Nanobody design against a DUF2190 family protein from Bilophila wadsworthia

The target is a DUF2190 family protein from Bilophila wadsworthia, and the binder is a nanobody; residues are numbered sequentially along each chain as shown.

Target sequence: MAQNFKQCGDILQYTNTGSADVASEELIVFGALAGVALADIPAGGTGSVQISGVFALPKKADDAPTQGQALYWNATDKVVTVSDSVTVSEVKTEFPRIGKAAYAAAGSDTVVEVLLN

Starting binder sequence: QVKLEESGGGLVQAGGSLRLSCAASGSIDRIVRVGWFRQAPGKEREFVADIYWNSGEPYYADSVKGRFTIYRDNYKNTVYLQMNSLKPEDTAVYYCNAFVYAGLRDYWGQGTQVTVSS

Every structure and every outcome described here was computed, not measured, so all statements about binding are predictions.

The first design made two replacements in the starting binder, Ser55 to Arg in CDR2 and Gly103 to Asp in CDR3. Modelled in complex with the target, it was seemingly a much weaker binder, and the starting binder was kept. Ser55 had hydrogen-bonded to target Asp77 through both its backbone and its side chain, while the backbone of Gly103 had hydrogen-bonded to target Glu25. The prediction settled on no reliable pose for the variant, so its contacts cannot explain the drop. An acidic side chain near Glu25 may have been unwelcome, but the two changes were not separated.

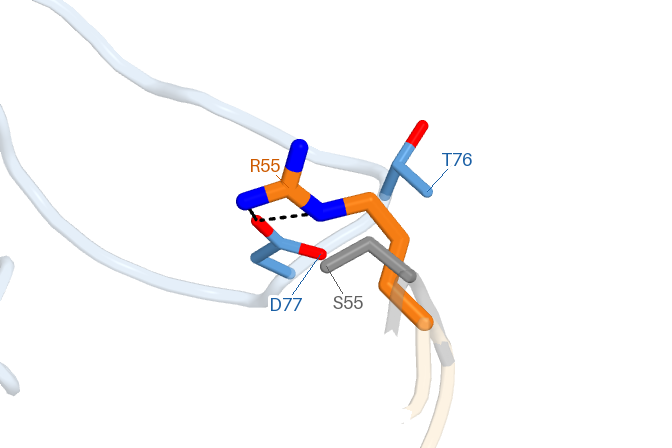
Close-up of Ser55 to Arg, with the old side chain in gray, the new one in orange, and target residues Thr76 and Asp77 in blue. These views use one predicted model apiece and draw its polar contacts as dashes; a bond that most other predictions lack is treated as absent in the text.

The next design replaced Gly103 with Ala alone. The predicted outcome was a complex about as stable as before, and the starting binder remained the best design so far. The backbone hydrogen bond to target Glu25 was lost, leaving only a slight touch, and binder Tyr101 no longer packed against Leu27. Neighbouring Ala102 now packed on Glu25, which may have made up part of the loss. Ala adds just one methyl group, a small change in bulk.

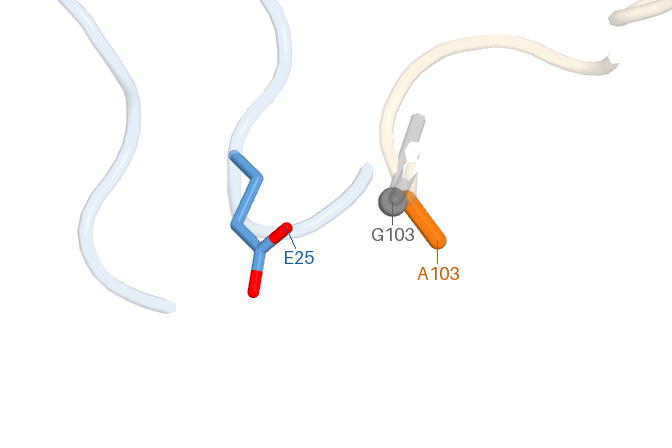
Close-up of Gly103 to Ala beside target residue Glu25.

Another design combined Tyr59 to Asn in CDR2 with Phe99 to Tyr in CDR3. Together they rendered the binder less potent in the prediction, and neither was carried forward. Tyr59 had packed on target Ala61 and Asp62 and hydrogen-bonded to Asp62; Asn59 kept only a faint contact with Ala61. At position 99, packing on Pro58 survived but packing on Thr110 did not. The smaller, non-aromatic Asn probably covered less of the target loop, though the share owed to each replacement is unknown.

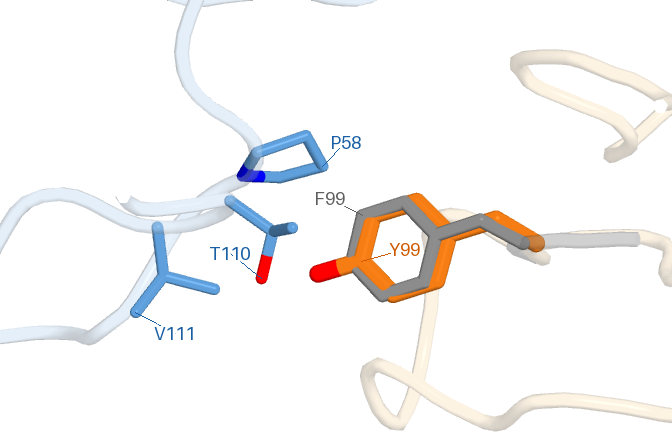
Close-up of Phe99 to Tyr, with target residues Pro58, Thr110 and Val111.

The same Phe99 to Tyr replacement was then paired with Tyr52 to Asp in CDR2. In the model this variant was seemingly a far weaker binder, and the starting binder stayed in place. Tyr52 had packed on target Asp77, with its side chain hydrogen-bonding to the backbone of Ala61. No dependable pose emerged for the variant, so the new contacts are unknown. A likely contributor is charge: Asp52 would put a negative group where the ring had lain against the acidic Asp77.

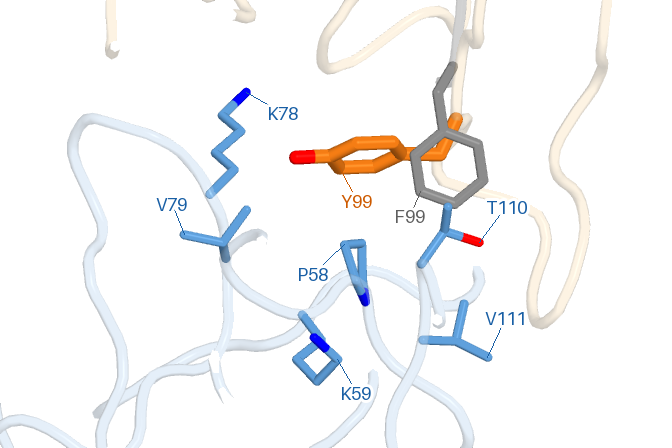
Close-up of Phe99 to Tyr in the design that also carries Tyr52 to Asp, with target residues Pro58, Lys59, Lys78, Val79, Thr110 and Val111.

Next came Arg30 to Val in CDR1 together with Tyr52 to Glu in CDR2. The pair was predicted to destabilize the complex severely, and both were dropped. Arg30 had packed on target Ala23 and formed a salt bridge with Glu26, which the uncharged Val cannot do. Glu52, like Asp before it, would bring negative charge towards Asp77. Again the model gave no trustworthy pose, and the two effects cannot be told apart.

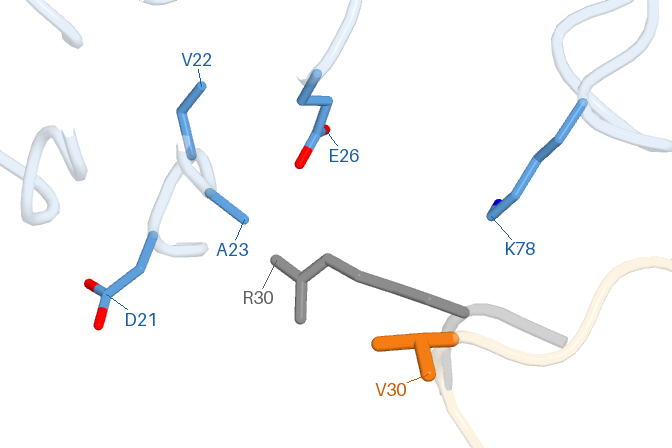
Close-up of Arg30 to Val, the variant laid onto the earlier design's pose, with target residues Asp21, Val22, Ala23, Glu26 and Lys78.

A further design joined Val32 to Ile in CDR1 with Asp106 to Arg in CDR3. These replacements were predicted to render the binder neither more nor less potent, and the starting binder was retained. Ile32 packed on target Pro58 just as Val32 had, as expected of two similar greasy side chains. Asp106 had made no steady contact, and Arg106 only grazed Thr110. Packing of Phe99 on Pro58 and of Tyr101 on Leu27 disappeared, as did the Gly103 backbone hydrogen bond to Glu25; the contacts do not show what offset these losses.

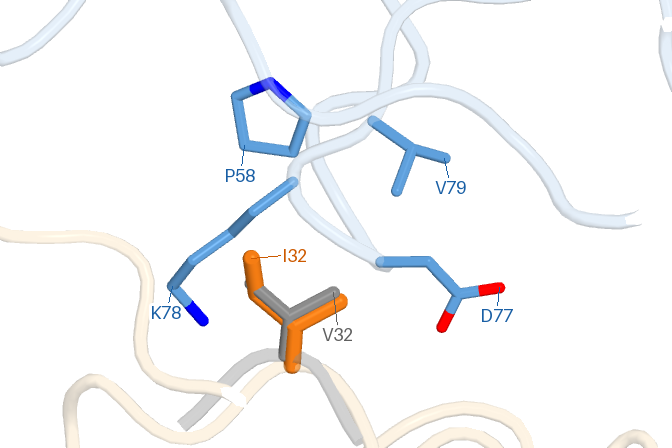
Close-up of Val32 to Ile, with target residues Pro58, Asp77, Lys78 and Val79.

Arg33 to Leu, in CDR1, was tested by itself. The modelled variant was seemingly no different as a binder, and Arg33 was kept. In the starting binder this side chain had only light contact with target Lys59, Val79 and Thr110, and Leu33 had no steady contact at all. With so little to lose, a neutral result is unsurprising.

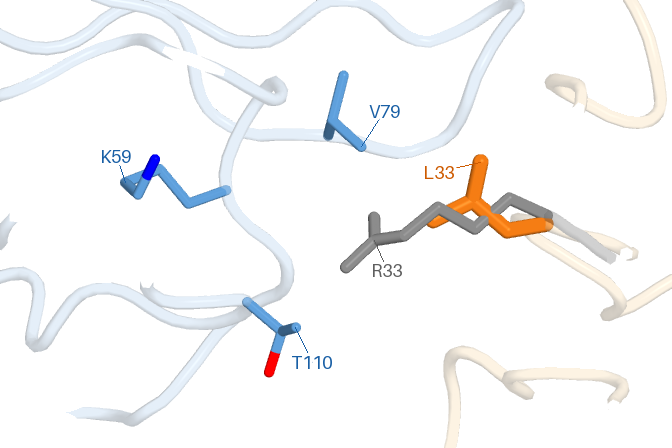
Close-up of Arg33 to Leu, with target residues Lys59, Val79 and Thr110.

Val32 to Pro followed, also alone. It was predicted to destabilize the complex, and Val32 stayed. The packing on target Pro58 gave way to a slight touch on Asp77, and the whole pose shifted. Framework residues Phe37 and Arg45 now met Ser108, and Phe47 met Ala61, while the salt bridges from Arg30 to Glu26 and from Glu57 to Lys60 were lost, along with the Tyr52 hydrogen bond to Ala61. Proline restricts the backbone, which may have disturbed the CDR1 loop.

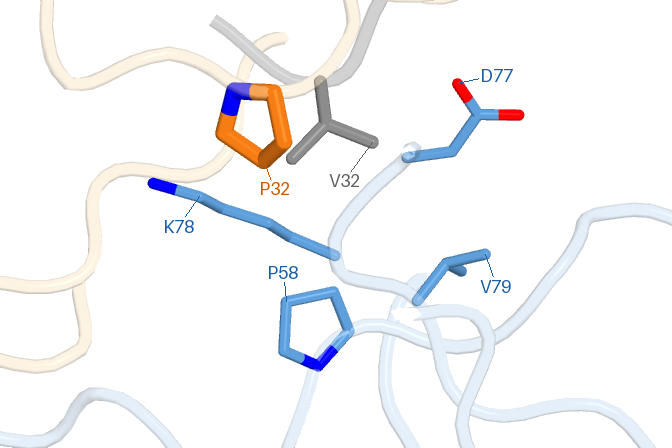
Close-up of Val32 to Pro, with target residues Pro58, Asp77, Lys78 and Val79.

The following design changed two CDR3 residues, Phe99 to Gln and Ala102 to Pro. Together they rendered the binder more potent in the prediction, and this became the best design so far. Gln99 exchanged Phe99's packing on target Pro58 and Thr110 for a side-chain hydrogen bond to the backbone of Thr110. Pro102 packed on Glu25 and Glu26, which Ala102 had met weakly or not at all. Arg33 gained a hydrogen bond to the backbone of Lys59, while Arg30 lost both its packing on Ala23 and its salt bridge. Gln's polarity suits an exposed backbone group, but the gain belongs to the pair.

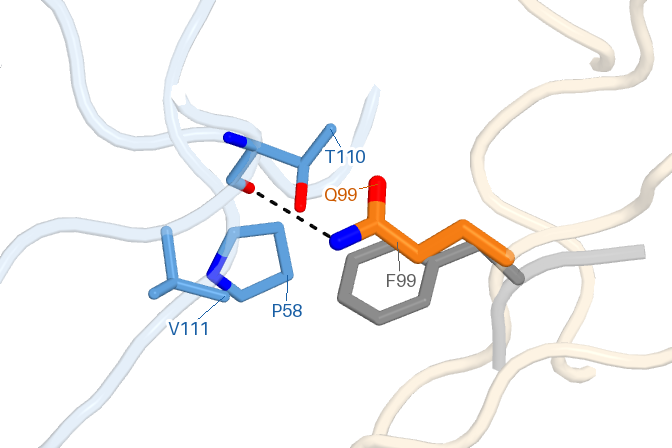
Close-up of Phe99 to Gln, with target residues Pro58, Thr110 and Val111.

On that new background, Arg33 was replaced with Lys. The variant was seemingly no different as a binder in the model, so Arg33 was kept. Lys33 lost the hydrogen bond to the Lys59 backbone and only skimmed target Ala61. Val32 also left Pro58, and Gln99 lost its bond to Thr110, while Pro102 gained packing on Ala23. The positive charge was preserved, though the contacts alone do not account for the even result.

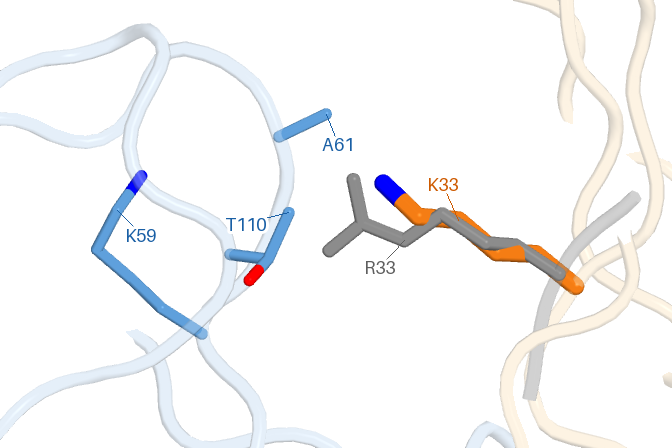
Close-up of Arg33 to Lys, with target residues Lys59, Ala61 and Thr110.

Glu57 to Trp in CDR2 was then combined with Pro102 to His in CDR3. The predicted outcome was a badly destabilized complex, and both replacements were discarded. Glu57 had paired with target Lys60 while sitting near the like-charged Asp77; Trp57 packed on Val88 instead. His102 gave up the packing on Glu25 and Glu26 for a side-chain hydrogen bond to the backbone of Ser24. Trp's bulk may have forced a rearrangement, but the design does not show which replacement did the harm.

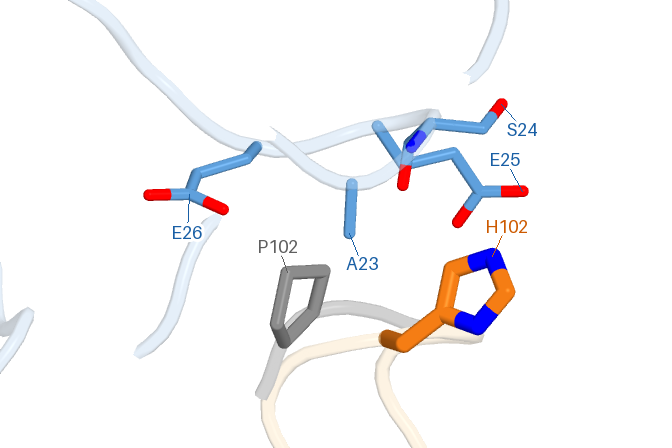
Close-up of Pro102 to His, with target residues Ala23, Ser24, Glu25 and Glu26.

Arg33 to Tyr was the next single replacement. It was predicted to render the binder less potent, and Arg33 remained. Tyr33 lost the hydrogen bond to the Lys59 backbone and made only slight contact with target Thr110. Phe47 and Tyr52 gained packing, on Ala61 and Asp62 and on Val79 respectively, while Glu57 lost its salt bridge to Lys60. Since Lys33 had lost the same hydrogen bond without penalty, that loss alone does not explain the result.

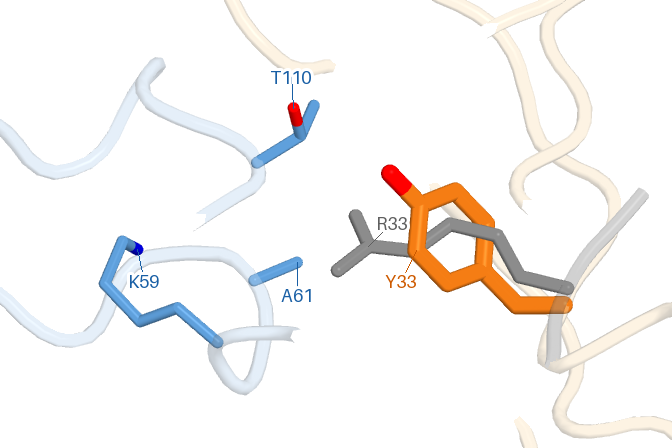
Close-up of Arg33 to Tyr, with target residues Lys59, Ala61 and Thr110.

Two neighbouring CDR1 residues were changed next, Ile31 to Thr and Arg33 to Pro. Modelled with the target, the variant was seemingly a far weaker binder, and neither was adopted. Ile31 had only brushed target Lys78, whereas Arg33 had held the Lys59 backbone. No reliable pose was found, so the contacts cannot explain the fall. Proline's restriction of the loop is a possible cause, unproven because the replacements came together.

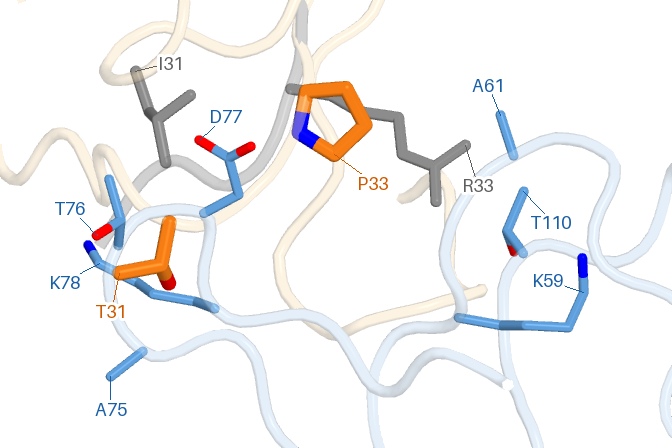
Close-up of Arg33 to Pro and Ile31 to Thr, the variant laid onto the earlier design's pose, with target residues Lys59, Ala61, Ala75, Thr76, Asp77, Lys78 and Thr110.

In CDR2, Ser55 to Asp and Glu57 to Asp were made together. The predicted outcome was a less stable complex, and the best design so far did not change. Ser55's hydrogen bonds to target Asp77 vanished, and Asp55 packed on Thr76 with its negative charge close to Asp77. Asp57, shorter than Glu, lost the salt bridge to Lys60 yet still lay near Asp77. Crowding acidic groups together is a plausible reason for the decline.

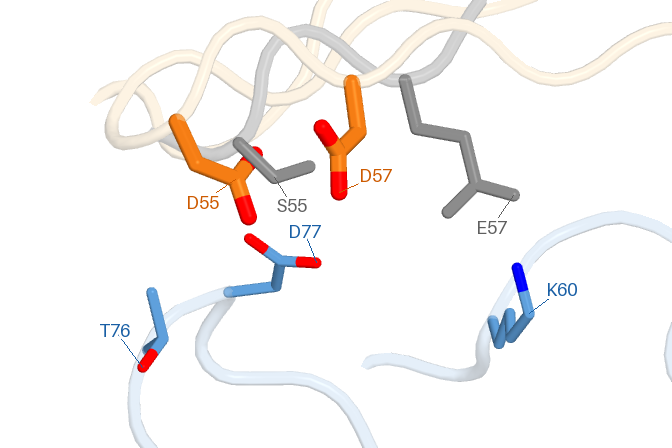
Close-up of Ser55 to Asp and Glu57 to Asp, with target residues Lys60, Thr76 and Asp77.

Glu57 to Ser was tried on its own. It was predicted to render the binder more potent, and Ser57 was carried forward. The salt bridge to target Lys60 was lost, but so was the like charge near Asp77, and Ser57 itself made no steady contact. Framework Phe37 now packed on Ser108 and Thr110, and Phe47 on Ala61, while Val32 left Pro58 and Arg33 lost its bond to Lys59. Relief from repulsion may have outweighed the lost salt bridge.

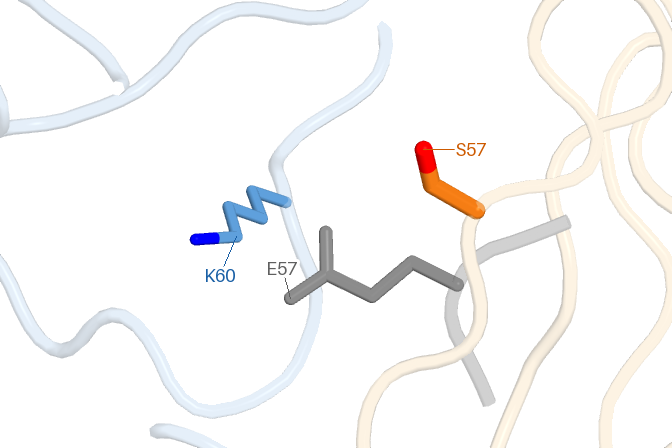
Close-up of Glu57 to Ser beside target residue Lys60.

A design with Asn54 to Arg and Pro58 to Thr, both in CDR2, came next. The modelled variant was seemingly a stronger binder, and both replacements were kept. Asn54's side chain had hydrogen-bonded to the backbone of target Thr76 and packed on that residue; Arg54 kept the packing only. Binder residue 58 made no steady contact before or after. Elsewhere, Arg33 hydrogen-bonded to the backbones of Lys59 and Thr110, and Tyr101 to that of Glu25. These gains fit the better result, but the contacts do not reveal which replacement brought them.

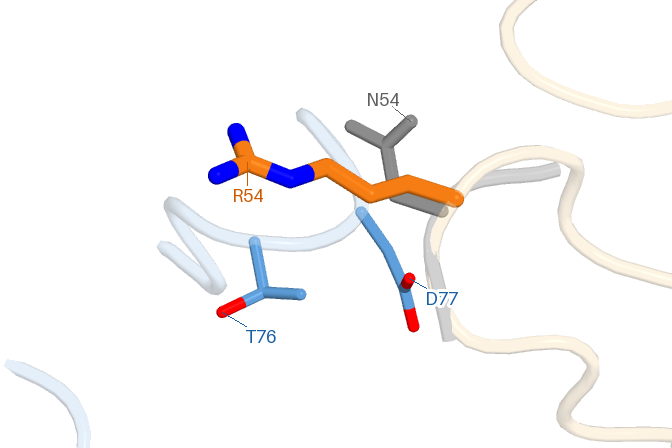
Close-up of Asn54 to Arg, with target residues Thr76 and Asp77.

This last design was the best overall, predicted to be far better than the starting binder. It carries Asn54 to Arg, Glu57 to Ser, Pro58 to Thr, Phe99 to Gln and Ala102 to Pro.

Final binder sequence: QVKLEESGGGLVQAGGSLRLSCAASGSIDRIVRVGWFRQAPGKEREFVADIYWRSGSTYYADSVKGRFTIYRDNYKNTVYLQMNSLKPEDTAVYYCNAQVYPGLRDYWGQGTQVTVSS

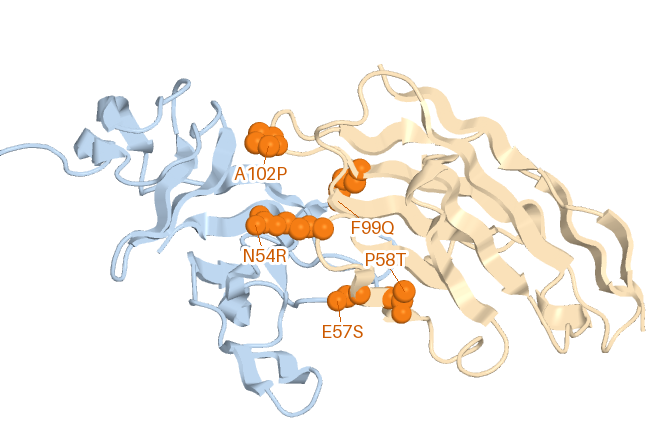
The whole final complex, with the target in pale blue, the binder in pale orange, and the side chains that differ from the start as orange spheres.

The predictions favor a binder that centers on CDR3. Tyr101 packs on target Leu57, Pro58, Trp73 and Lys78 and hydrogen-bonds to the backbones of Glu25 and Leu27, while Leu104 fills the greasy patch of Ala56, Leu57, Pro58 and Val111. Neither was ever varied, so an aromatic residue with a polar group at 101 and a greasy one at 104 are sensible to keep rather than tested needs. Gln99 and Pro102 were favored as a pair. Position 103 tolerated Ala; Asp there appeared only in a much weaker double replacement.

In CDR2, the loop around target Asp77 seems to disfavor added negative charge. Acidic residues at 52 and 55 appeared only in weaker designs, always with a partner, so the warning is strong but not isolated. Keep Tyr at 52 and the small, polar Ser at 55, where Arg also fared badly in company. Ser at 57 was favored on its own, and Arg at 54 together with Thr at 58. An aromatic residue at 59 looks safer than Asn.

In CDR1, position 32 suits a greasy side chain such as Val or Ile, and Pro is best avoided. Arg33 is worth keeping for its backbone hydrogen bonds in the final model, though Lys, and Leu in the starting binder, did equally well; Tyr was worse, and Pro failed alongside another change. Arg30's salt bridge looks dispensable, since the first improved design had already lost it. Finally, framework Phe37 and Phe47 pack on the target in the final model and deserve to be left free to do so.